# A minibinder for the fimbrial subunit BcfE

A tryptophan presents its broad indole ring at the binding site of BcfE, a putative fimbrial subunit from Enterobacterales. The site otherwise consists of β-strands, rich in hydrophobic residues, and neighbouring loops. The structures and binding effects described here all come from computation, with no experiment behind them.

Target sequence: MKTRGKGVLTQLSHSALLLIAVGMGNAYAATDTAIITITGKVVANTCTMSSGSATQTVTLNDIADRDIRGKGVTGGDKNISIVLKDCGTAASAVKVSAWGSADSEDNQAFGNAIAKSDGGADGVALYFYQTNGTTKYNPDGSVTETSNLTPSADNTLNYKASYVGTKDTVAAGSFMTVVNMNFEYL

Starting binder, 93 residues: SELAEARAEFAEEQQELLRERYEEMRGMDEEERDEEMEEVMEELEERMREFPRRMRRDGDDRRRYVVILVFHAPPEPDGKMRGKLYISSFPND

The two are predicted to dock like this:
């Protein structure tokens, strides 16, 4: 059990925690103080994920469909930072995979759940990248990345997503997909 | 592989959930849609908490999960497509 003393919650650095910074603004609208008791098992080679169970939102960059026209043309890049907090004294690395539903035209892209006949965008899918911003995860989960961790510190892992054209033409519409990520501490 | 097949089936179940909830969200404004998306995220989280158990990879404190729901509304009158990510990470309890 972790018990936090006075002043422990929550002078989190804005530069380290994009997701937490978004969450912090929302969490305290009703009061100047909150006492958050966090209990759990501490394992020396693991870290705590940020933001608990609260959903966080990130606005995507605007994109015109003409910017992703053509198979393999990408646009609308967005960086997604995942912060691993309170990493243990033995934390050294994490193995990461990402997976979901593949696009029918490009099996390296995450496909749209919404059919064209239901108002879904057509000829567009989503690439999800490793921390280098260029190597893709495959939706089937076959690609993994091992990232080094600094023990006894917070570790920020920066990922990227982009839209990608999967056909010669793109039809505008709604887009919904899920990217599932698995973090396995080594 | 057995894991790859299980992941594909699970992901298809997620896509079906998205289709159902998309139909319910038609005509909602952004605030209503954000509230509905929070409920979708809770369902996605619940399913992902159970997925390792279905694969007999129980209770491993060495694993953490993130679910990212990508949503893009139809283009605005200016021709631009605008979207949001809804992100949840767990366990953090």
């Amino acid at each position: 059990m972790k018990t936090r003393g006075k002043g422990v919650l929550t002078q989190l650095s804005h530069s380290a925690l994009l997701l937490i910074a978004v969450g912090m603004g929302n969490a305290y609208a009703a009061t100047d103080t909150a006492i958050i008791t966090i209990t759990g098992k501490v394992v020396a080679n693991t870290c705590t994920m940020s933001s608990g169970s609260a959903t966080q939102t990130v606005t995507l960059n605007d994109i015109a469909d003409r910017d992703i026209r053509g198979k393999g043309v990408t646009g609308g890049d967005k960086n997604i930072s995942i912060v691993l907090k309170d990493c243990g004294t033995a934390a050294s690395a994490v193995k990461v995979s990402a997976w979901g539903s593949a696009d029918s035209e490009d099996n390296q892209a995450f496909g749209n759940a919404i059919a064209k006949s239901d108002g879904g965008a057509d000829g567009v899918a989503l690439y999800f990248y490793q921390t280098n911003g260029t190597t893709k995860y495959n939706p089937d989960g076959s690609v993994t990345e091992t990232s080094n961790l600094t023990p006894s510190a917070d570790n920020t892992l920066n990922y990227k997503a982009s839209y990608v054209g999967t056909k010669d033409t793109v039809a505008a519409g709604s887009f919904m997909t899920v990217v599932n990520m698995n973090f396995e501490y080594l | 592989s057995e894991l790859a097949e299980a992941r594909a089936e699970f992901a298809e179940e997620q896509q079906e959930l998205l289709r159902e909830r998309y139909e319910e969200m038609r005509g909602m404004d952004e605030e209503e849609r954000d509230e509905e998306m929070e409920e979708v995220m809770e369902e996605l989280e619940e399913r992902m908490r159970e997925f390792p158990r279905r694969m007999r990879r129980d209770g491993d404190d060495r694993r953490r999960y993130v679910v990212i729901l990508v949503f893009h509304a139809p283009p605005e009158p200016d021709g631009k497509m605008r979207g949001k990510l809804y992100i949840s990470s767990f366990p953090n309890d």

The binder's helices surround that tryptophan, target Trp99, and extend to target Met176. Its first strand pairs with target residues 175–183, and its second with residues 56–58. Each trial mutates the reference, the best binder so far, and is compared with it.

## Leu85→Ile

Predicted binding is essentially unchanged by Leu85→Ile. Like leucine, isoleucine on the second strand touches target Leu60 and Ile80 and keeps the backbone hydrogen bond to Val58. It loses side-chain contact with Val58, apparently at little cost. Leu85 stays.

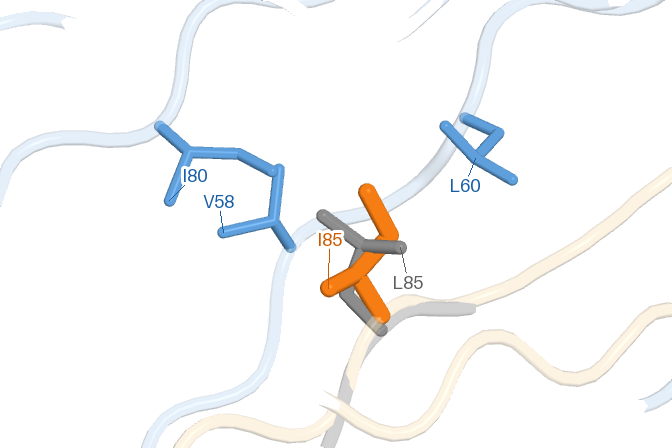
Leu85→Ile beside target Val58, Leu60 and Ile80, with the old side chain gray, the new one orange and target residues blue. Only one of the repeated predictions is pictured each time, with dashes for its possible hydrogen bonds; the text counts only contacts that most of the models share.

## Arg7→Tyr/His72→Ala/Leu85→Pro

Predicted affinity falls sharply with Arg7→Tyr/His72→Ala/Leu85→Pro. Proline lacks an amide hydrogen, and position 85 loses its backbone pairing with target Val58. The binder shifts: Ala72 pairs with target Val58 and Leu60 instead of Phe175, and Tyr7 hydrogen-bonds to target Asn182 instead of Ser97 and Gly141. Disrupted strand pairing is a plausible cause, though no mutation is isolated.

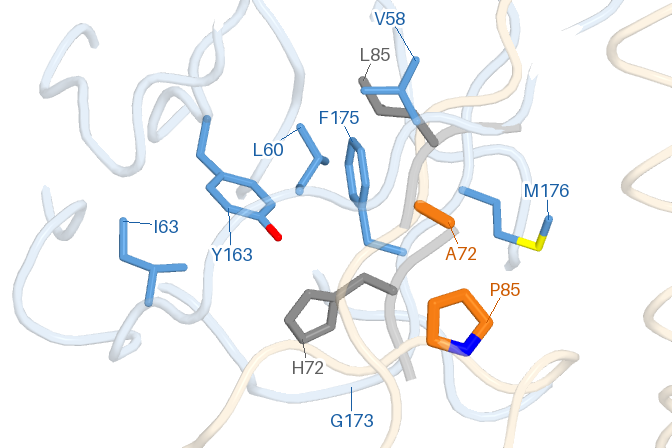
His72→Ala and Leu85→Pro with target Val58, Leu60, Phe175 and Met176.

## Arg7→Tyr/Arg62→Asp/Phe71→Leu

The variant Arg7→Tyr/Arg62→Asp/Phe71→Leu underperforms badly in silico. In the reference, Arg7 lies against target Trp99, Arg62 pairs with the backbone of target Tyr185, and Phe71 touches target Met176. The variant cannot be placed reliably, so no new contacts are available to explain the loss.

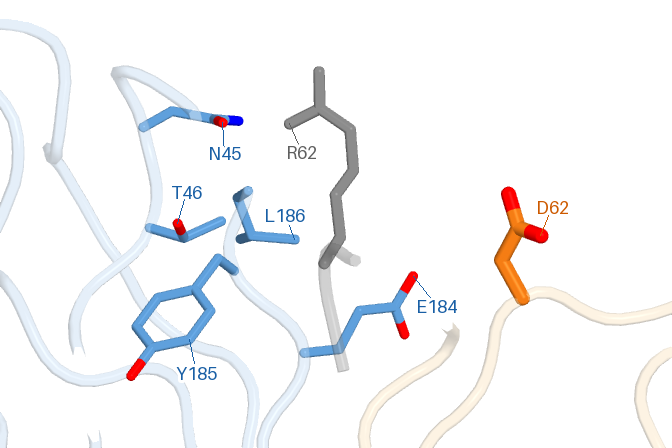
Arg62→Asp, overlaid on the reference pose, near target Glu184, Tyr185 and Leu186.

## Phe10→Gly/Phe51→Leu/Val70→Leu

For Phe10→Gly/Phe51→Leu/Val70→Leu, the predicted effect is negative. Both helical phenylalanines rest against target Trp99; Leu51 still does, but Gly10 has no side chain to offer and may also loosen its helix. Leu70 trades side-chain contacts with target Leu126 and Thr177 for Leu60 and Tyr163. Any of these changes could contribute.

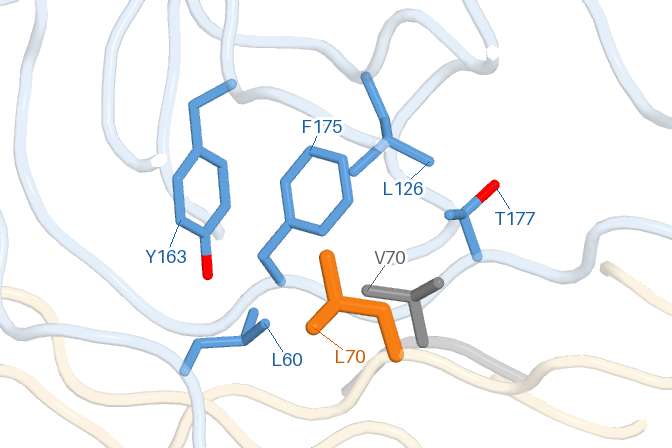
Val70→Leu among target Leu60, Leu126, Tyr163, Phe175 and Thr177.

## Arg63→Pro

Predicted binding is improved by Arg63→Pro, which becomes the reference. This loop position, just ahead of the first strand, gives up a salt bridge to target Glu184 and touches target Thr46.

More importantly, the strand slides by one residue: binder Tyr65 replaces Arg64 as the backbone partner of target Phe183. Because side chains alternate along a strand, a different set now faces the target's core. Binder Leu69 meets target Phe128, Val179 and Met181, while binder Phe71 settles among target Leu60, Ile80, Leu126 and Val179. Proline's restricted backbone probably favors this register, whose larger side chains may fill the groove better.

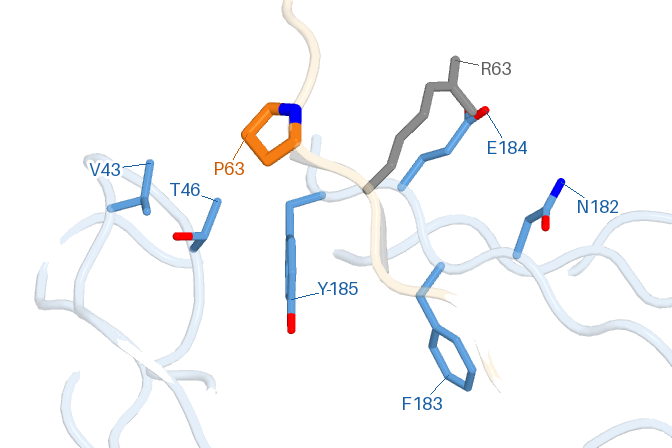
Arg63→Pro near target Thr46, Phe183, Glu184 and Tyr185.

## Asp34→Met/Arg49→Thr/Ala73→Trp

With Asp34→Met/Arg49→Thr/Ala73→Trp, predicted binding is weaker. The two helical positions have little or no target contact in either form. Ala73 pairs with the backbone of target Phe175, whereas Trp73 only grazes target Gly173 and Ser174, and the strand slips back toward its starting register. The indole may be too bulky here, though it is not tested alone.

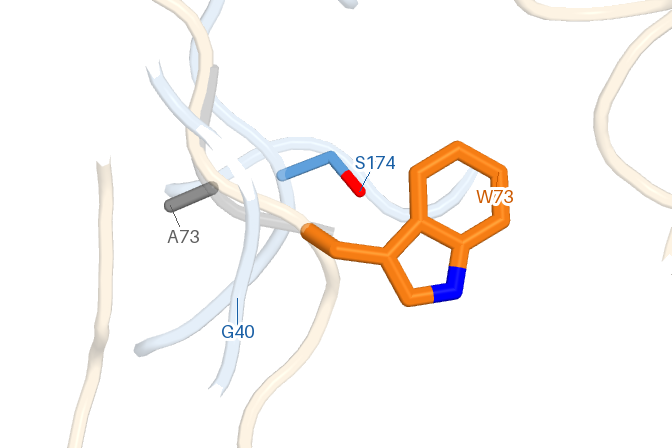
Ala73→Trp near target Gly40 and Ser174, with the old binder overlaid on the new pose.

## Gln14→Thr/Arg62→His/Met81→Phe

Predicted affinity falls with Gln14→Thr/Arg62→His/Met81→Phe. The shorter Thr14, in the first helix, still touches target Val178 but loses the hydrogen bond to Asn180. Flexible Met81 reaches target Ala121, Val124, Tyr163 and Phe175; the stiffer Phe81 keeps Ile63 but exchanges those for Ala172. Position 62 loses only a marginal contact. The strand register also reverts, leaving several possible causes.

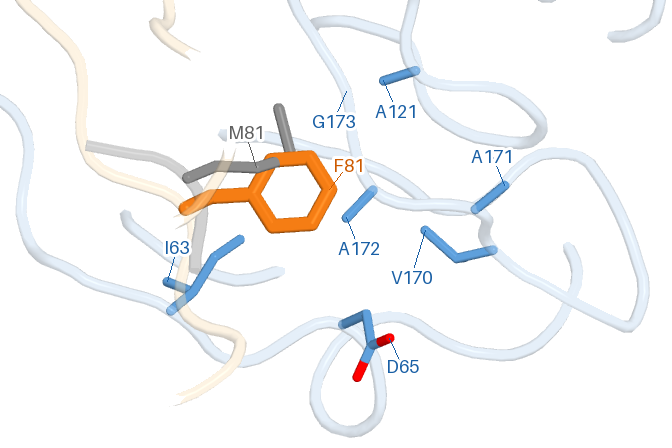
Met81→Phe with target Ile63, Ala121 and Ala172.

## Phe10→Ile/Leu69→Lys/Tyr86→Phe

The predicted effect of Phe10→Ile/Leu69→Lys/Tyr86→Phe is strongly negative. Ile10 still touches target Trp99, and Phe86 still touches target Thr57. In a shifted pose, Lys69 abandons leucine's hydrophobic pocket and its backbone bond to target Val179, lying against Val178 instead. The cost of burying a charge is the likeliest explanation.

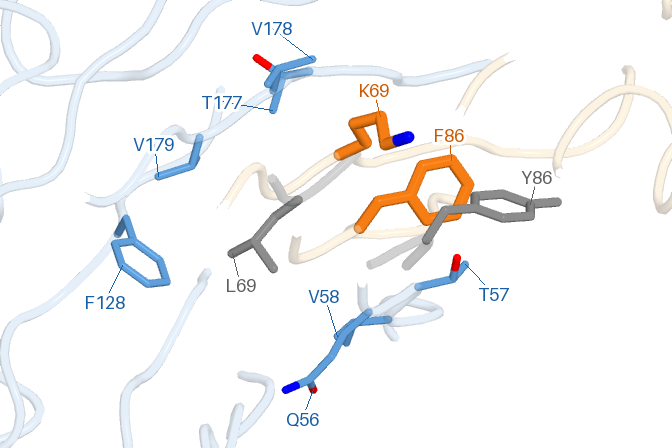
Leu69→Lys and Tyr86→Phe with target Thr57, Phe128, Val178 and Val179.

## Leu85→Val

Leu85→Val leaves predicted affinity about level. The smaller valine loses steady contact with target Val58, Leu60 and Ile80, while binder Phe71 gains contact with target Phe128. Together with the isoleucine result, this suggests tolerance for different aliphatic shapes. The reference keeps leucine.

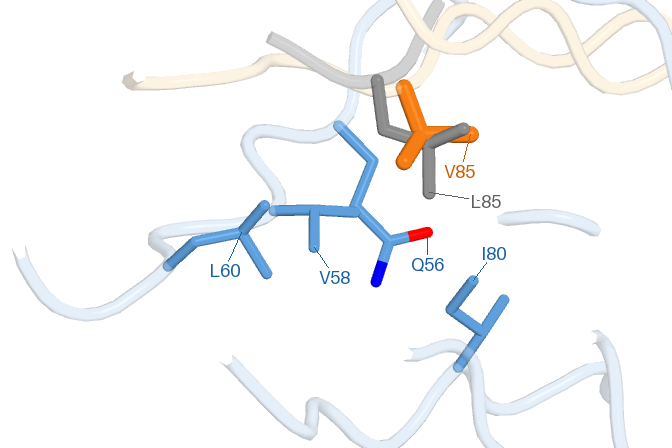
Leu85→Val beside target Gln56, Val58, Leu60 and Ile80.

## Pro75→Leu

Pro75→Leu performs much like the reference in silico and is not adopted. Proline, in the loop after the first strand, only brushes target Ser174; leucine forms a backbone hydrogen bond to it and touches target Gly173. Losses along the first helix, including binder Met25 against target Met176, may offset these gains.

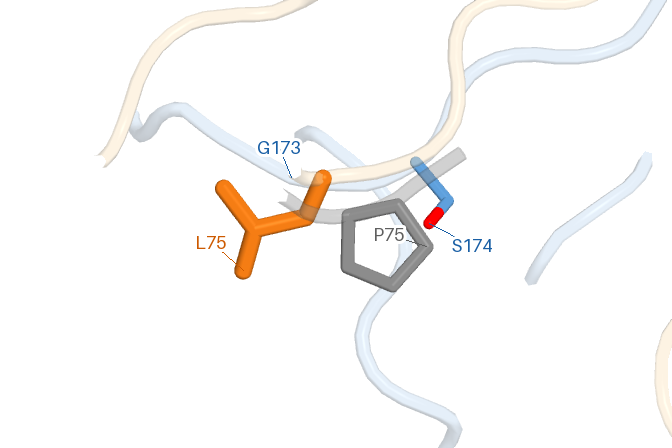
Pro75→Leu beside target Gly173 and Ser174.

## Phe71→Lys/Ala73→Gln/Tyr86→Trp

Predicted binding is greatly reduced by Phe71→Lys/Ala73→Gln/Tyr86→Trp. Lys71 leaves the pocket that phenylalanine fills, and Gln73 loses the backbone bond to target Phe175. Trp86 touches target Thr55 instead of Thr57. As the binder shifts, pairing with target Met181 and Phe183 also breaks. Replacing a buried ring with a charge probably matters most, although the mutations cannot be separated.

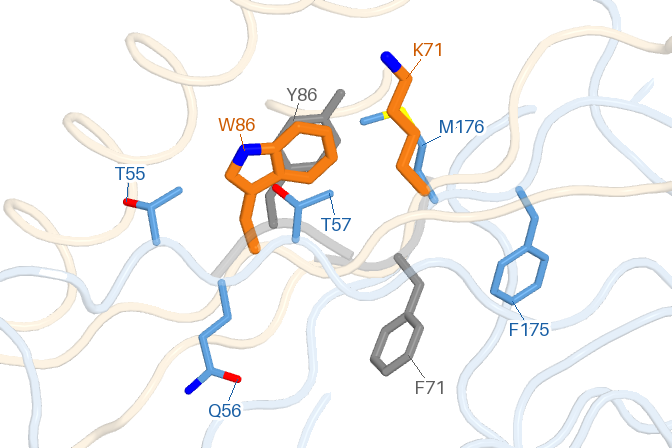
Phe71→Lys and Tyr86→Trp near target Thr55, Thr57, Phe175 and Met176, with the old binder overlaid on the new pose.

## Phe10→Arg

Phe10→Arg underperforms in silico. Arginine still lies against target Trp99, but the pose moves, binder Met48 loses target Asn180, and the strand slips back. Since this mutation comes alone, it suggests that phenylalanine supports the arrangement in a way that simply touching the indole does not.

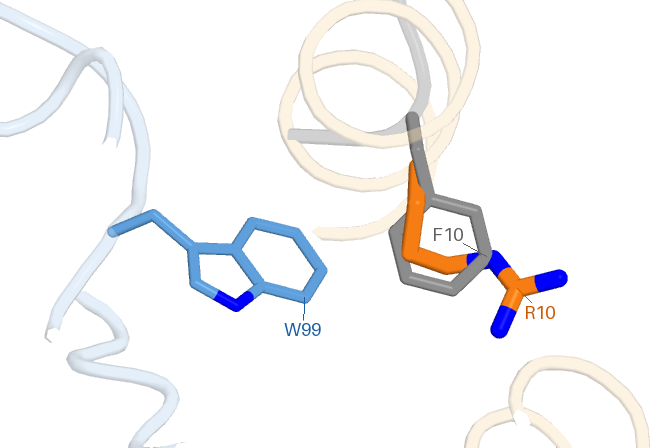
Phe10→Arg against target Trp99.

## Leu17→Phe/His72→Tyr/Pro75→Leu

Predicted affinity rises with Leu17→Phe/His72→Tyr/Pro75→Leu, and all three mutations enter the reference. Helical position 17 has no steady target contact before or after. Tyr72, like histidine, rests on target Met176, and binder Val70 now touches target Met176 and Val178. Leu75 meets target Ala172 and Gly173 and hydrogen-bonds to Ser174. Because Leu75 alone is neutral, the gain presumably needs one or both new aromatic residues.

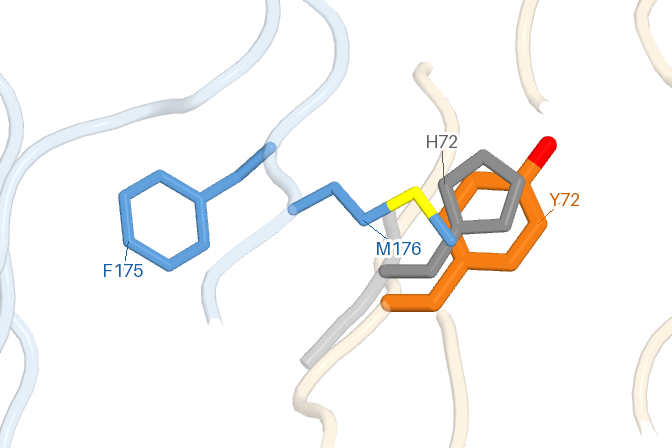
His72→Tyr beside target Phe175 and Met176.

## Val70→Arg

Val70→Arg makes predicted binding much weaker. Arginine retains valine's contacts with target Met176 and Val178, but the helices lose some of theirs: binder Gln14 with target Val178, Leu18 with Thr177, and Met37 with Met176. Although other contacts form, a long, charged side chain appears to crowd this nonpolar junction of strand, helices and target.

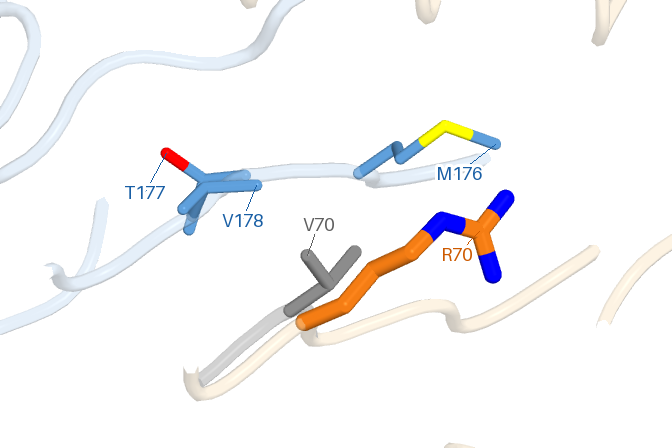
Val70→Arg against target Met176, Thr177 and Val178.

## Arg7→Asn/Glu45→Gln/Arg62→Val

Predicted affinity falls steeply with Arg7→Asn/Glu45→Gln/Arg62→Val. Asn7 stays against target Trp99 but hydrogen-bonds to the backbone of target Asp140 instead of to Ser97. Positions 45 and 62 make marginal contacts at most. The strand again slips back, and the local contacts do not reveal which mutation is responsible.

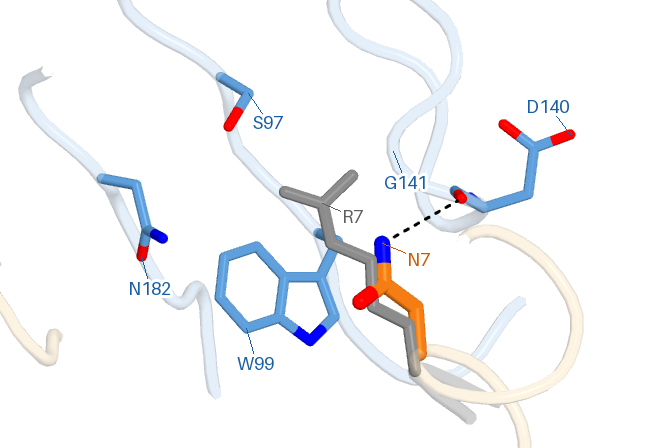
Arg7→Asn with target Ser97, Trp99 and Asp140.

## What BcfE wants from a binder

The best design carries Leu17→Phe/Arg63→Pro/His72→Tyr/Pro75→Leu and outperforms the start in silico, with a confidently modelled interface.

Final sequence: SELAEARAEFAEEQQEFLRERYEEMRGMDEEERDEEMEEVMEELEERMREFPRRMRRDGDDRPRYVVILVFYAPLEPDGKMRGKLYISSFPND

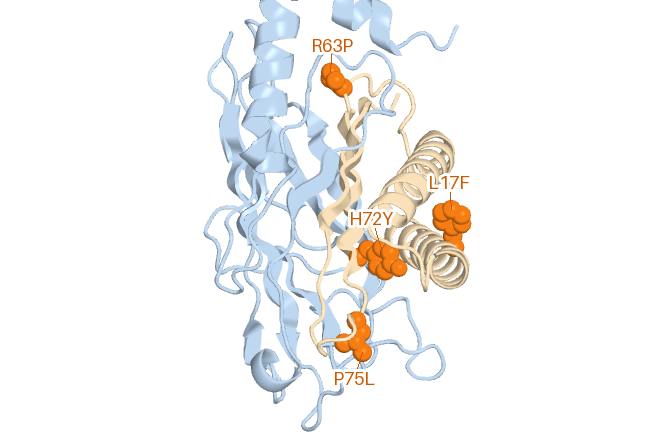
The final complex, with the target pale blue, the binder pale orange and side chains that differ from the start as orange spheres.

The predictions favor a binder strand paired with target residues 175–185, in the register that accompanies Pro63. Binder Tyr65, Val67, Leu69 and Phe71 supply hydrophobic bulk along the groove, followed by a small Ala73. On the strand's other face, a compact, nonpolar Val70 and an aromatic residue at 72 suit target Met176.

Around target Trp99, the predictions favor keeping binder Phe10 and, on evidence from combined mutations only, Arg7 and Phe51. The same caution applies to polar Gln14 and flexible Met81. Binder position 85 accepts leucine, isoleucine or valine.

Arginine at binder position 10 or 70 lowers predicted affinity on its own. Lysine at 69 or 71, larger residues at 73 and proline at 85 appear only in combinations that underperform in silico, and are also best avoided.